A tyrosine juts from the middle of an exposed strand on a putative phage morphogenesis protein of the HK97-gp10 family, from Bacillales. This protein is the target, and beside that strand its helices form a long hydrophobic groove.

Target sequence: MGTDLRLDGMDSLMARLNALGQAANKVANQALNEAAEPLAEAMRNNVHVSTVEHQHIRDDIQTSRVKTSGTMRYVEVGPGKETAWRAKFLEFGHATVDGGQVPAYPFVEPAIREARDEVFERLAESLRRGLGL

Starting minibinder, 87 residues: MPRVFPRFDMGPEEREEILEEIRGIRNRRLRRLARQLFREFERAEREARDIPPSDGRIKLAVNPQYIAFRLALDIIKDEDEEDDDDD

A model of the two together, with the target as the first chain:
């Protein structure tokens, strides 16, 4: 069966495969933006809000523009630059200079657990839809 | 602590599954094509850079080249199955 695929059929197959490569780049950006939203929403819902500063952290949770590192595309989800340092202390807690301890009130870690399945499903659905599957 | 959410990318387990899928292609020409595409993907992957860490935010990542390869492999497997249905 060394010629099961005719030359014309191989050219058509190669054209389809090339179109997939271009479509995958385009779809990846949309898939990331769609999949990031349930994660961002879970973070917002989990912020321990007892002060105006905590409200500001919740309101500053963002999804970045799509970034590229080599062949990888990614977004960053979480507090923006304005609140990131306060959000880190909220998430992990910290020791005070007086030797006391401010407890952790995690909002990122629970959001990962809570949103994991929906993020994965949104990503898979977006990739299938964008690629005609 | 920065985290990377599960990503659509090839890990060690996915690699072994892909190699088994390629080996299972019965048409020799299609199997050779799948191997060629996989080698090209792996070459591009070795040139890829890691995603940099980011304090306080979670990274959600995909590799479009991996996605394209996985779909290409699916198309090749479908073509191989159609050839088997010929009388």
């Amino acid at each position: 069966m060394g010629t099961d695929l005719r030359l014309d059929g191989m050219d058509s197959l190669m054209a389809r495969l090339n179109a997939l490569g271009q479509a995958a780049n385009k779809v990846a950006n949309q898939a990331l933006n769609e999949a990031a939203e349930p994660l961002a929403e879970a973070m917002r819902n989990n912020v321990h809000v007892s002060t105006v500063e905590h409200q500001h952290i919740r309101d500053d949770i963002q999804t970045s523009r799509v970034k590229t590192s080599g062949t990888m595309r990614y977004v960053e989800v979480g507090p923006g630059k304005e609140t990131a340092w306060r959000a880190k202390f909220l998430e992990f807690g910290h020791a005070t200079v007086d030797g006391g301890q401010v407890p952790a009130y995690p909002f990122v870690e629970p959001a990962i657990r809570e949103a994991r399945d929906e993020v994965f499903e949104r990503l898979a659905e977006s990739l299938r839809r964008g690629l005609g599957l | 602590m920065p985290r990377v959410f599960p990503r659509f990318d090839m890990g060690p387990e996915e690699r072994e599954e892909i190699l088994e899928e390629i080996r299972g292609i019965r048409n020799r020409r299609l199997r050779r094509l799948a191997r060629q595409l996989f080698r090209e993907f792996e070459r591009a992957e070795r040139e890829a850079r890691d995603i940099p860490p980011s304090d306080g935010r979670i990274k959600l990542a995909v590799n479009p080249q991996y996605i394209a390869f996985r779909l290409a492999l699916d198309i090749i497997k479908d073509e191989d199955e159609e050839d088997d249905d010929d009388d």

The structures and binding effects described here are computed, and however reasonable they look, none has been measured.

The binder's strand pairs with the target's strand around that tyrosine, Tyr74. Binder residues Ile58, Leu60 and Val62 point into the groove, while the binder's third helix lies against the target's Leu17 and Leu20. Every swap is made in the binder, and each variant is built on the running best and compared with it.

The first variant, R29E with E45Y, is predicted to leave binding about the same. In the binder's second helix, Arg29 rests on the target's Met10, which glutamate only grazes. Neither residue at position 45 makes a lasting contact. The starting design stays.

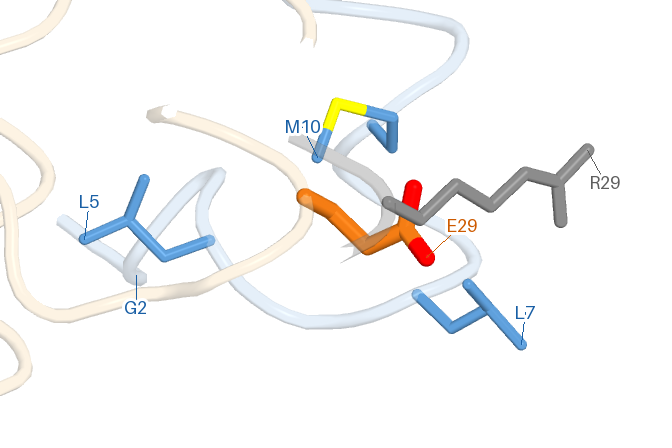
R29E near the target's Leu5, Leu7 and Met10, with the old side chain gray, the new one orange and target residues blue. The close-ups each come from a single predicted structure, whose polar contacts are dashed; the text goes by what most predictions agree on, which may be fewer bonds.

G56I with R57L is predicted to boost binding and becomes the running best. Both sit in the loop before the binder's strand. Gly56 only brushes the target's Pro79, whereas isoleucine packs against Pro79, Ala87, Lys88, Glu91 and Val108. Leu57 gives up arginine's salt bridge to the target's Glu76 but still lies against that residue, Gly78 and Pro79. The added nonpolar contact plausibly outweighs the lost charge pair, though neither swap is tested alone.

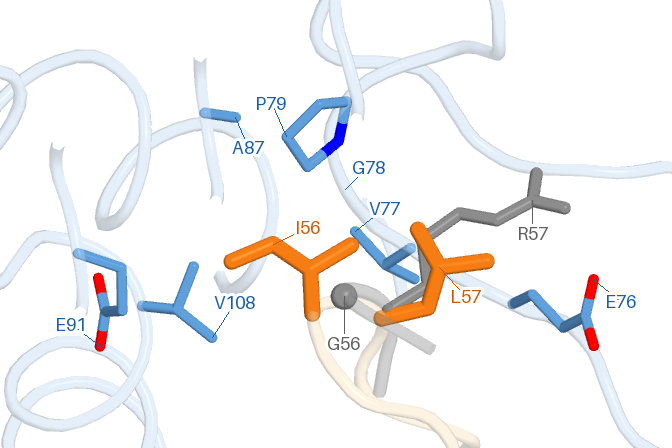
R57L and G56I with the target's Glu76, Pro79, Ala87, Glu91 and Val108.

With D83N, predicted binding holds steady. Asp83, late in the binder's third helix, touches and hydrogen-bonds to the target's Thr3, while asparagine has no stable partner. That peripheral contact appears dispensable, and the swap is not kept.

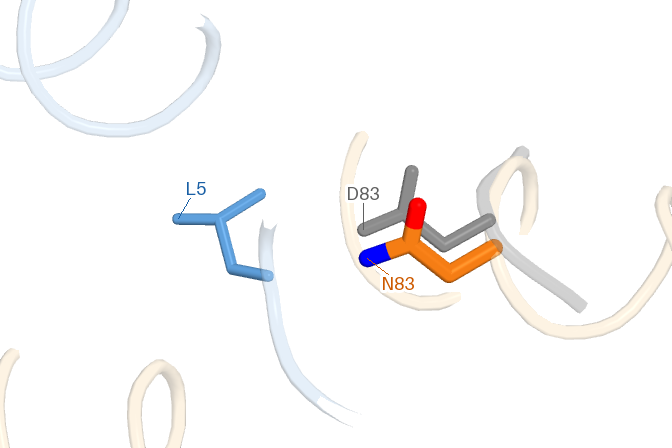
D83N near the target's Leu5, with the old binder laid onto the new pose.

Pairing R49N with I58Y makes no appreciable difference to predicted binding. In the binder's loop, Asn49 adds hydrogen bonds to the target's Thr71. On the strand, Tyr58 keeps isoleucine's contacts with the target's Leu39 and Ile112 but loses Met43 and Val108. A gain may be offsetting a loss, and both swaps are dropped.

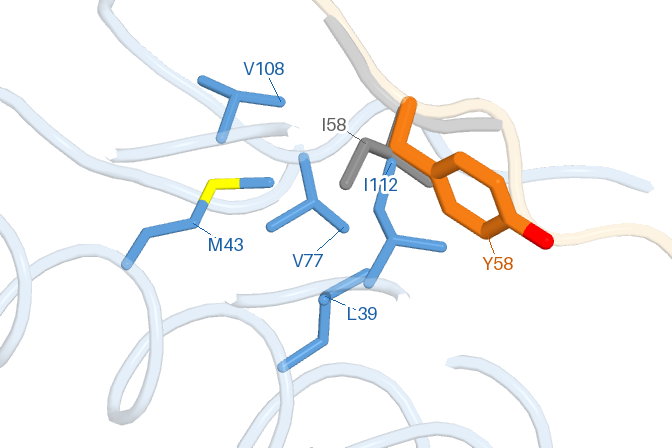
I58Y among the target's Leu39, Met43, Val77, Val108 and Ile112.

F8G with I75L is also predicted to be neutral. Glycine removes the binder's loop ring from the target's Phe120, Leu123 and Ala124. In the third helix, Leu75 extends isoleucine's contact with the target's Leu17 to Arg16 and Leu20, perhaps compensating. The running best is unchanged.

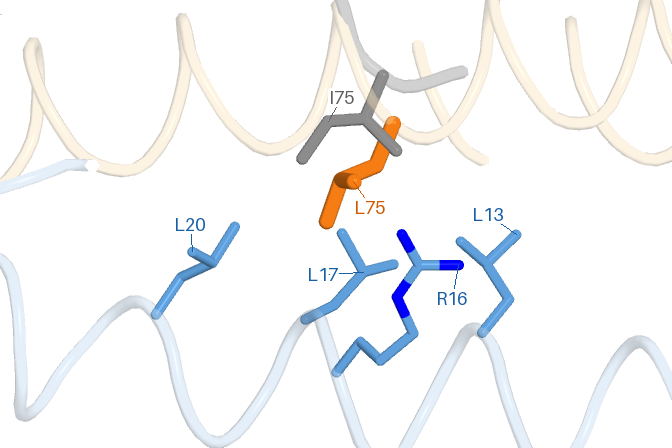
I75L beside the target's Leu13, Arg16, Leu17 and Leu20.

Together, R3Y, E45N and Q65G are predicted to boost binding, and all three are carried forward. Arg3, in the binder's opening loop, has no steady partner. Tyrosine there hydrogen-bonds to the target's Glu91 and packs against Phe92, Val108, Glu109 and Ile112, a mixed surface that suits a ring with a polar tip. Asn45 retains the hydrogen bond that Glu45 now makes to the target's Thr71, and Gly65 sheds only glancing contacts. Tyr3 is the likeliest contributor, but its effect is not isolated.

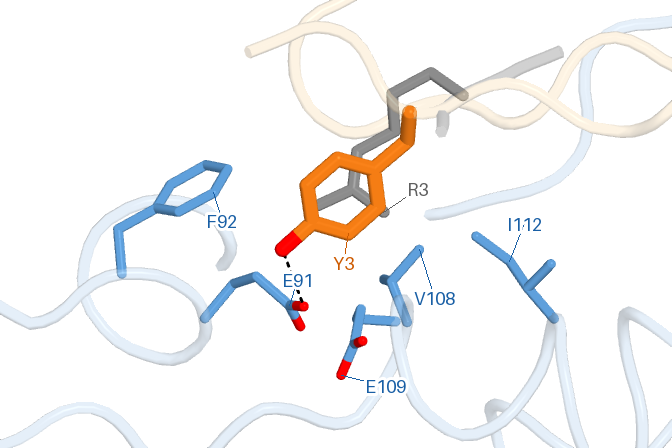
R3Y with the target's Glu91, Phe92, Val108, Glu109 and Ile112.

For D9W with L71A, the prediction is little change in binding. Tryptophan rests on the target's Met72, as the loop aspartate does. In the binder's third helix, alanine keeps leucine's contact with the target's Leu20 but cannot reach Leu131 or Leu133, so bulk seems optional here. The pair is set aside.

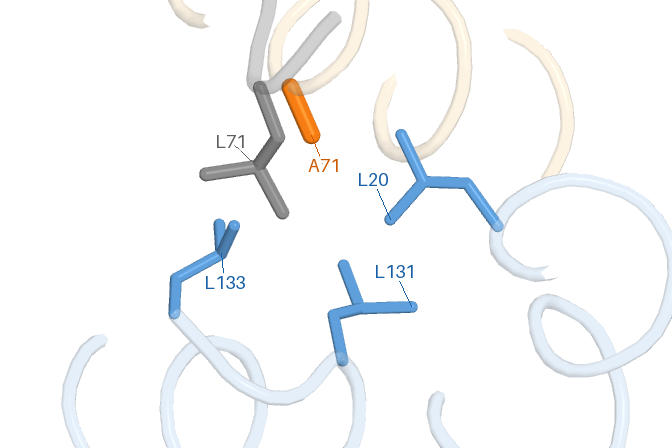
L71A facing the target's Leu20, Leu131 and Leu133.

L33R barely shifts predicted binding and is not adopted. Leu33, in the binder's second helix, touches the target's Met14 and Leu17, while arginine touches only Met14. Its long chain may stand in for part of the leucine while leaving the charge exposed.

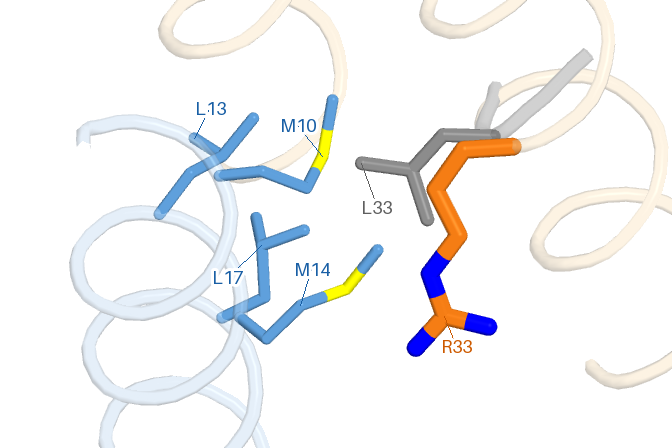
L33R near the target's Met10, Leu13, Met14 and Leu17.

The variant carrying N27D and K59L is predicted to diminish binding. Loop position 27 has no steady target contact either way. On the binder's strand, Lys59 lies across the target's Tyr74 and forms a salt bridge with Glu76. Leucine preserves the packing but cannot pair with the acid, a likely cause of the decline, although the added charge at 27 could contribute. Neither swap is kept.

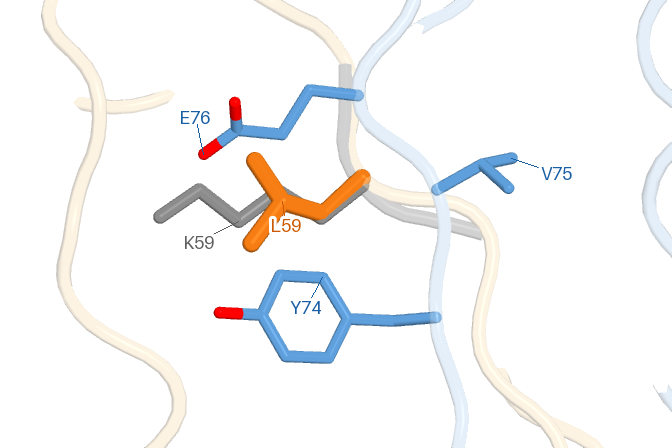
K59L over the target's Tyr74, Val75 and Glu76.

Predicted binding stays level with P6L and D55E, both in binder loops. Leu6 adds the target's Val119 to proline's contact with Phe120, and Glu55 preserves aspartate's salt bridge to Lys88. Meanwhile the binder's Tyr3 loses the target's Glu91 and Phe92, possibly cancelling any gain. The running best stands.

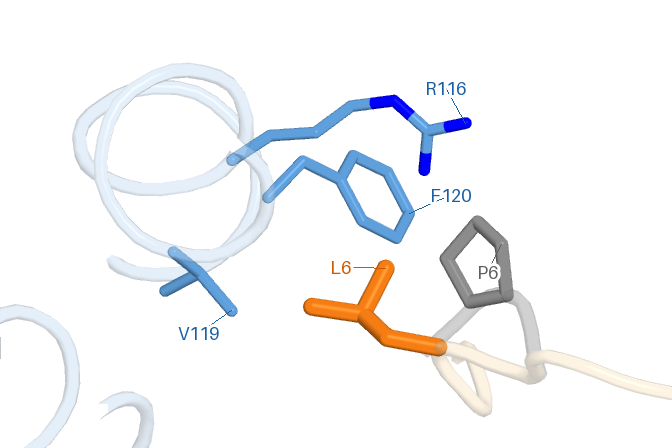
P6L beside the target's Arg116, Val119 and Phe120.

Combining I58V, L60V and V62S is predicted to diminish binding sharply. The strand's backbone hydrogen bonds survive, but its smaller side chains reach less of the groove. Position 58 loses the target's Val108, position 60 loses Ala36, Leu39 and Val77, and position 62 loses Leu32. Strand pairing apparently cannot make up for an underfilled groove, though the blame cannot be divided among the swaps. All are discarded.

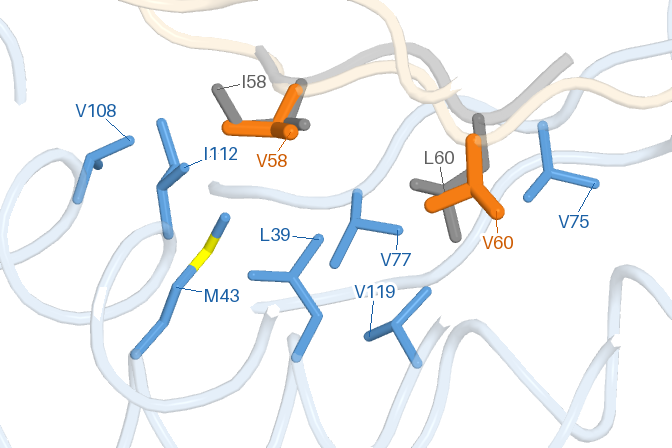
L60V and I58V with the target's Leu39, Met43, Val75, Val77, Val108, Ile112 and Val119.

A steep drop in predicted binding follows I51Y with V62D, and the pair is rejected. The binder's loop residue Ile51 normally sits on the target's Ser69, Met72 and Tyr74, and its Val62 on Leu32 and Leu123. The variant has no reliable modelled placement, so its new contacts are unknown. Burying an acid among leucines would be costly, but the larger ring at 51 might also interfere.

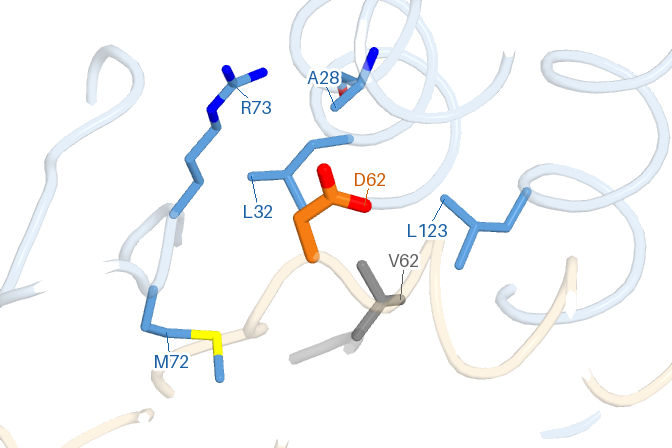
V62D near the target's Ala28, Leu32, Met72, Arg73 and Leu123.

On its own, P64A is predicted to boost binding, giving a new running best. Pro64 begins the binder's third helix and touches the target's Ala24, Asn25, Ala28 and Arg73. Alanine keeps only Arg73 of these, but it has the backbone NH that proline lacks and makes a backbone hydrogen bond with the target's Thr71. The binder's Asn63 and Gly65 also bond to Thr71, suggesting that this junction now fits the target's loop more closely.

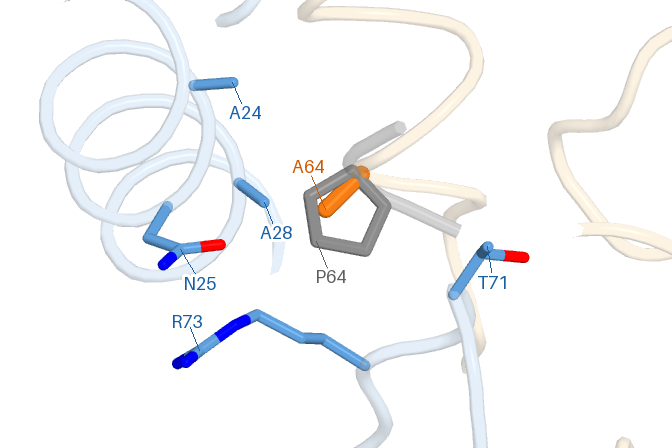
P64A with the target's Ala24, Asn25, Ala28, Thr71 and Arg73.

R49K with L71A is predicted to boost binding further, and both swaps are retained. Lysine rests on the target's Met72 just as arginine does, while Ala71 keeps Leu20 and loses Leu131. Nearby, the binder's Arg70 gains the target's Leu133, and its Leu33 gains Leu17. The helices may settle differently, but the contacts do not clearly explain the gain, and L71A brings none in its earlier pairing with D9W.

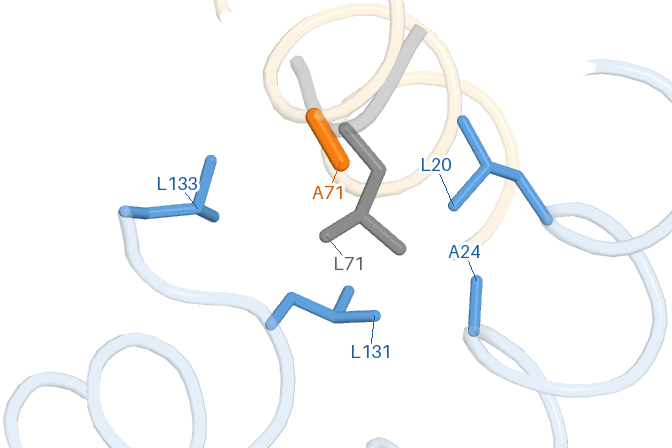
L71A beside the target's Leu20, Ala24, Leu131 and Leu133.

R29I, L37I and A44R, all in the binder's second helix, leave predicted binding essentially unchanged. Positions 29 and 37 still only skim the target's Met10 and Leu17, respectively. Arg44 reaches the target's Thr71 better than alanine does, while the binder's Tyr3 slips off Glu91 and Phe92. None of the swaps is taken up.

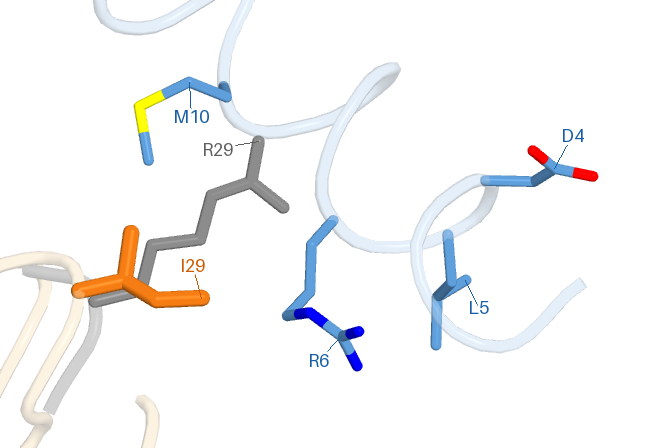
R29I near the target's Asp4, Leu5, Arg6 and Met10.

N27Q with D50V, both in binder loops, is predicted to diminish binding and is dropped. Gln27 just reaches the target's Arg6, and Val50 keeps aspartate's backbone hydrogen bond to Ser69, so the direct contacts explain little. Indirect effects may matter: the binder's Arg29 approaches the like-charged Arg6, and its Leu60 shifts from the target's Leu39 and Val77 toward Leu32 and Ala35.

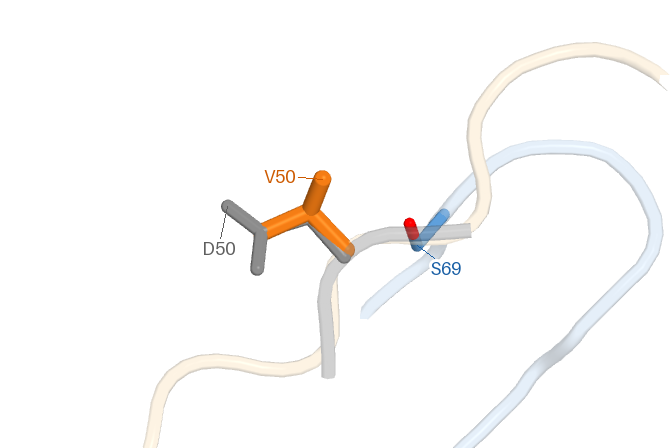
D50V next to the target's Ser69.

Binding is predicted to stay much the same with L57K and D74E. Lys57 keeps leucine's contacts with the target's Glu76 and Gly78 but loses Pro79 and forms no salt bridge. In the binder's third helix, the longer Glu74 packs against the target's Leu133, which aspartate only brushes. The running best remains.

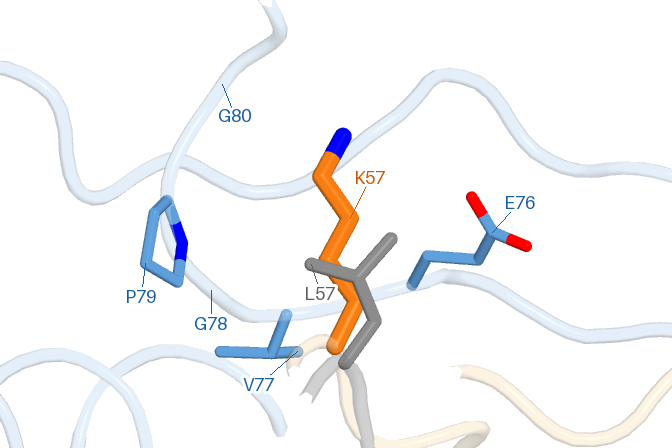
L57K along the target's Glu76, Val77, Gly78, Pro79 and Gly80.

The best design overall carries R3Y, E45N, R49K, G56I, R57L, P64A, Q65G and L71A. It is predicted to bind far better than the starting design, with a confidently modelled interface.

Final sequence: MPYVFPRFDMGPEEREEILEEIRGIRNRRLRRLARQLFREFERANREAKDIPPSDILIKLAVNAGYIAFRAALDIIKDEDEEDDDDD

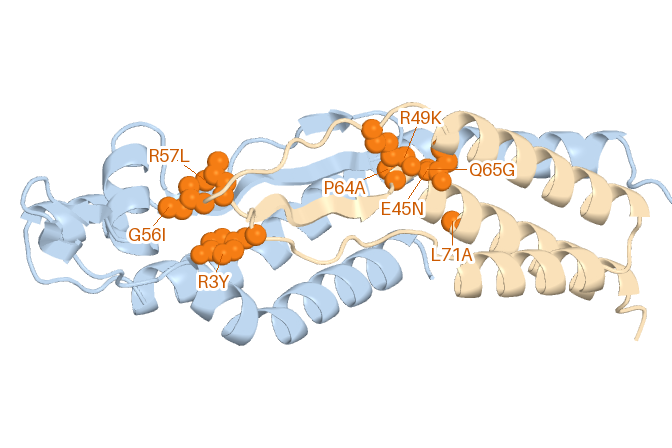
The whole final complex, with the target pale blue, the binder pale orange and side chains that differ from the start as orange spheres.

For this target, the predictions favor a binder strand paired with the target's Arg73, Val75 and Val77, with hydrophobic side chains at binder positions 58, 60 and 62 large enough to fill the groove. They favor a positive residue at 59 facing the target's Glu76, and alanine over proline at 64, freeing the backbone to bond with the target's Thr71. Nonpolar bulk at 56, by the target's Pro79, and tyrosine at 3, by its Glu91 and Phe92, also appear helpful, though each arrives with other swaps. Binder positions 29, 33 and 83 look tolerant, and 71 can be small. The changes to avoid, on these predictions, are shrinking the groove-facing side chains together and, probably, placing a charge at 62 or removing the one at 59.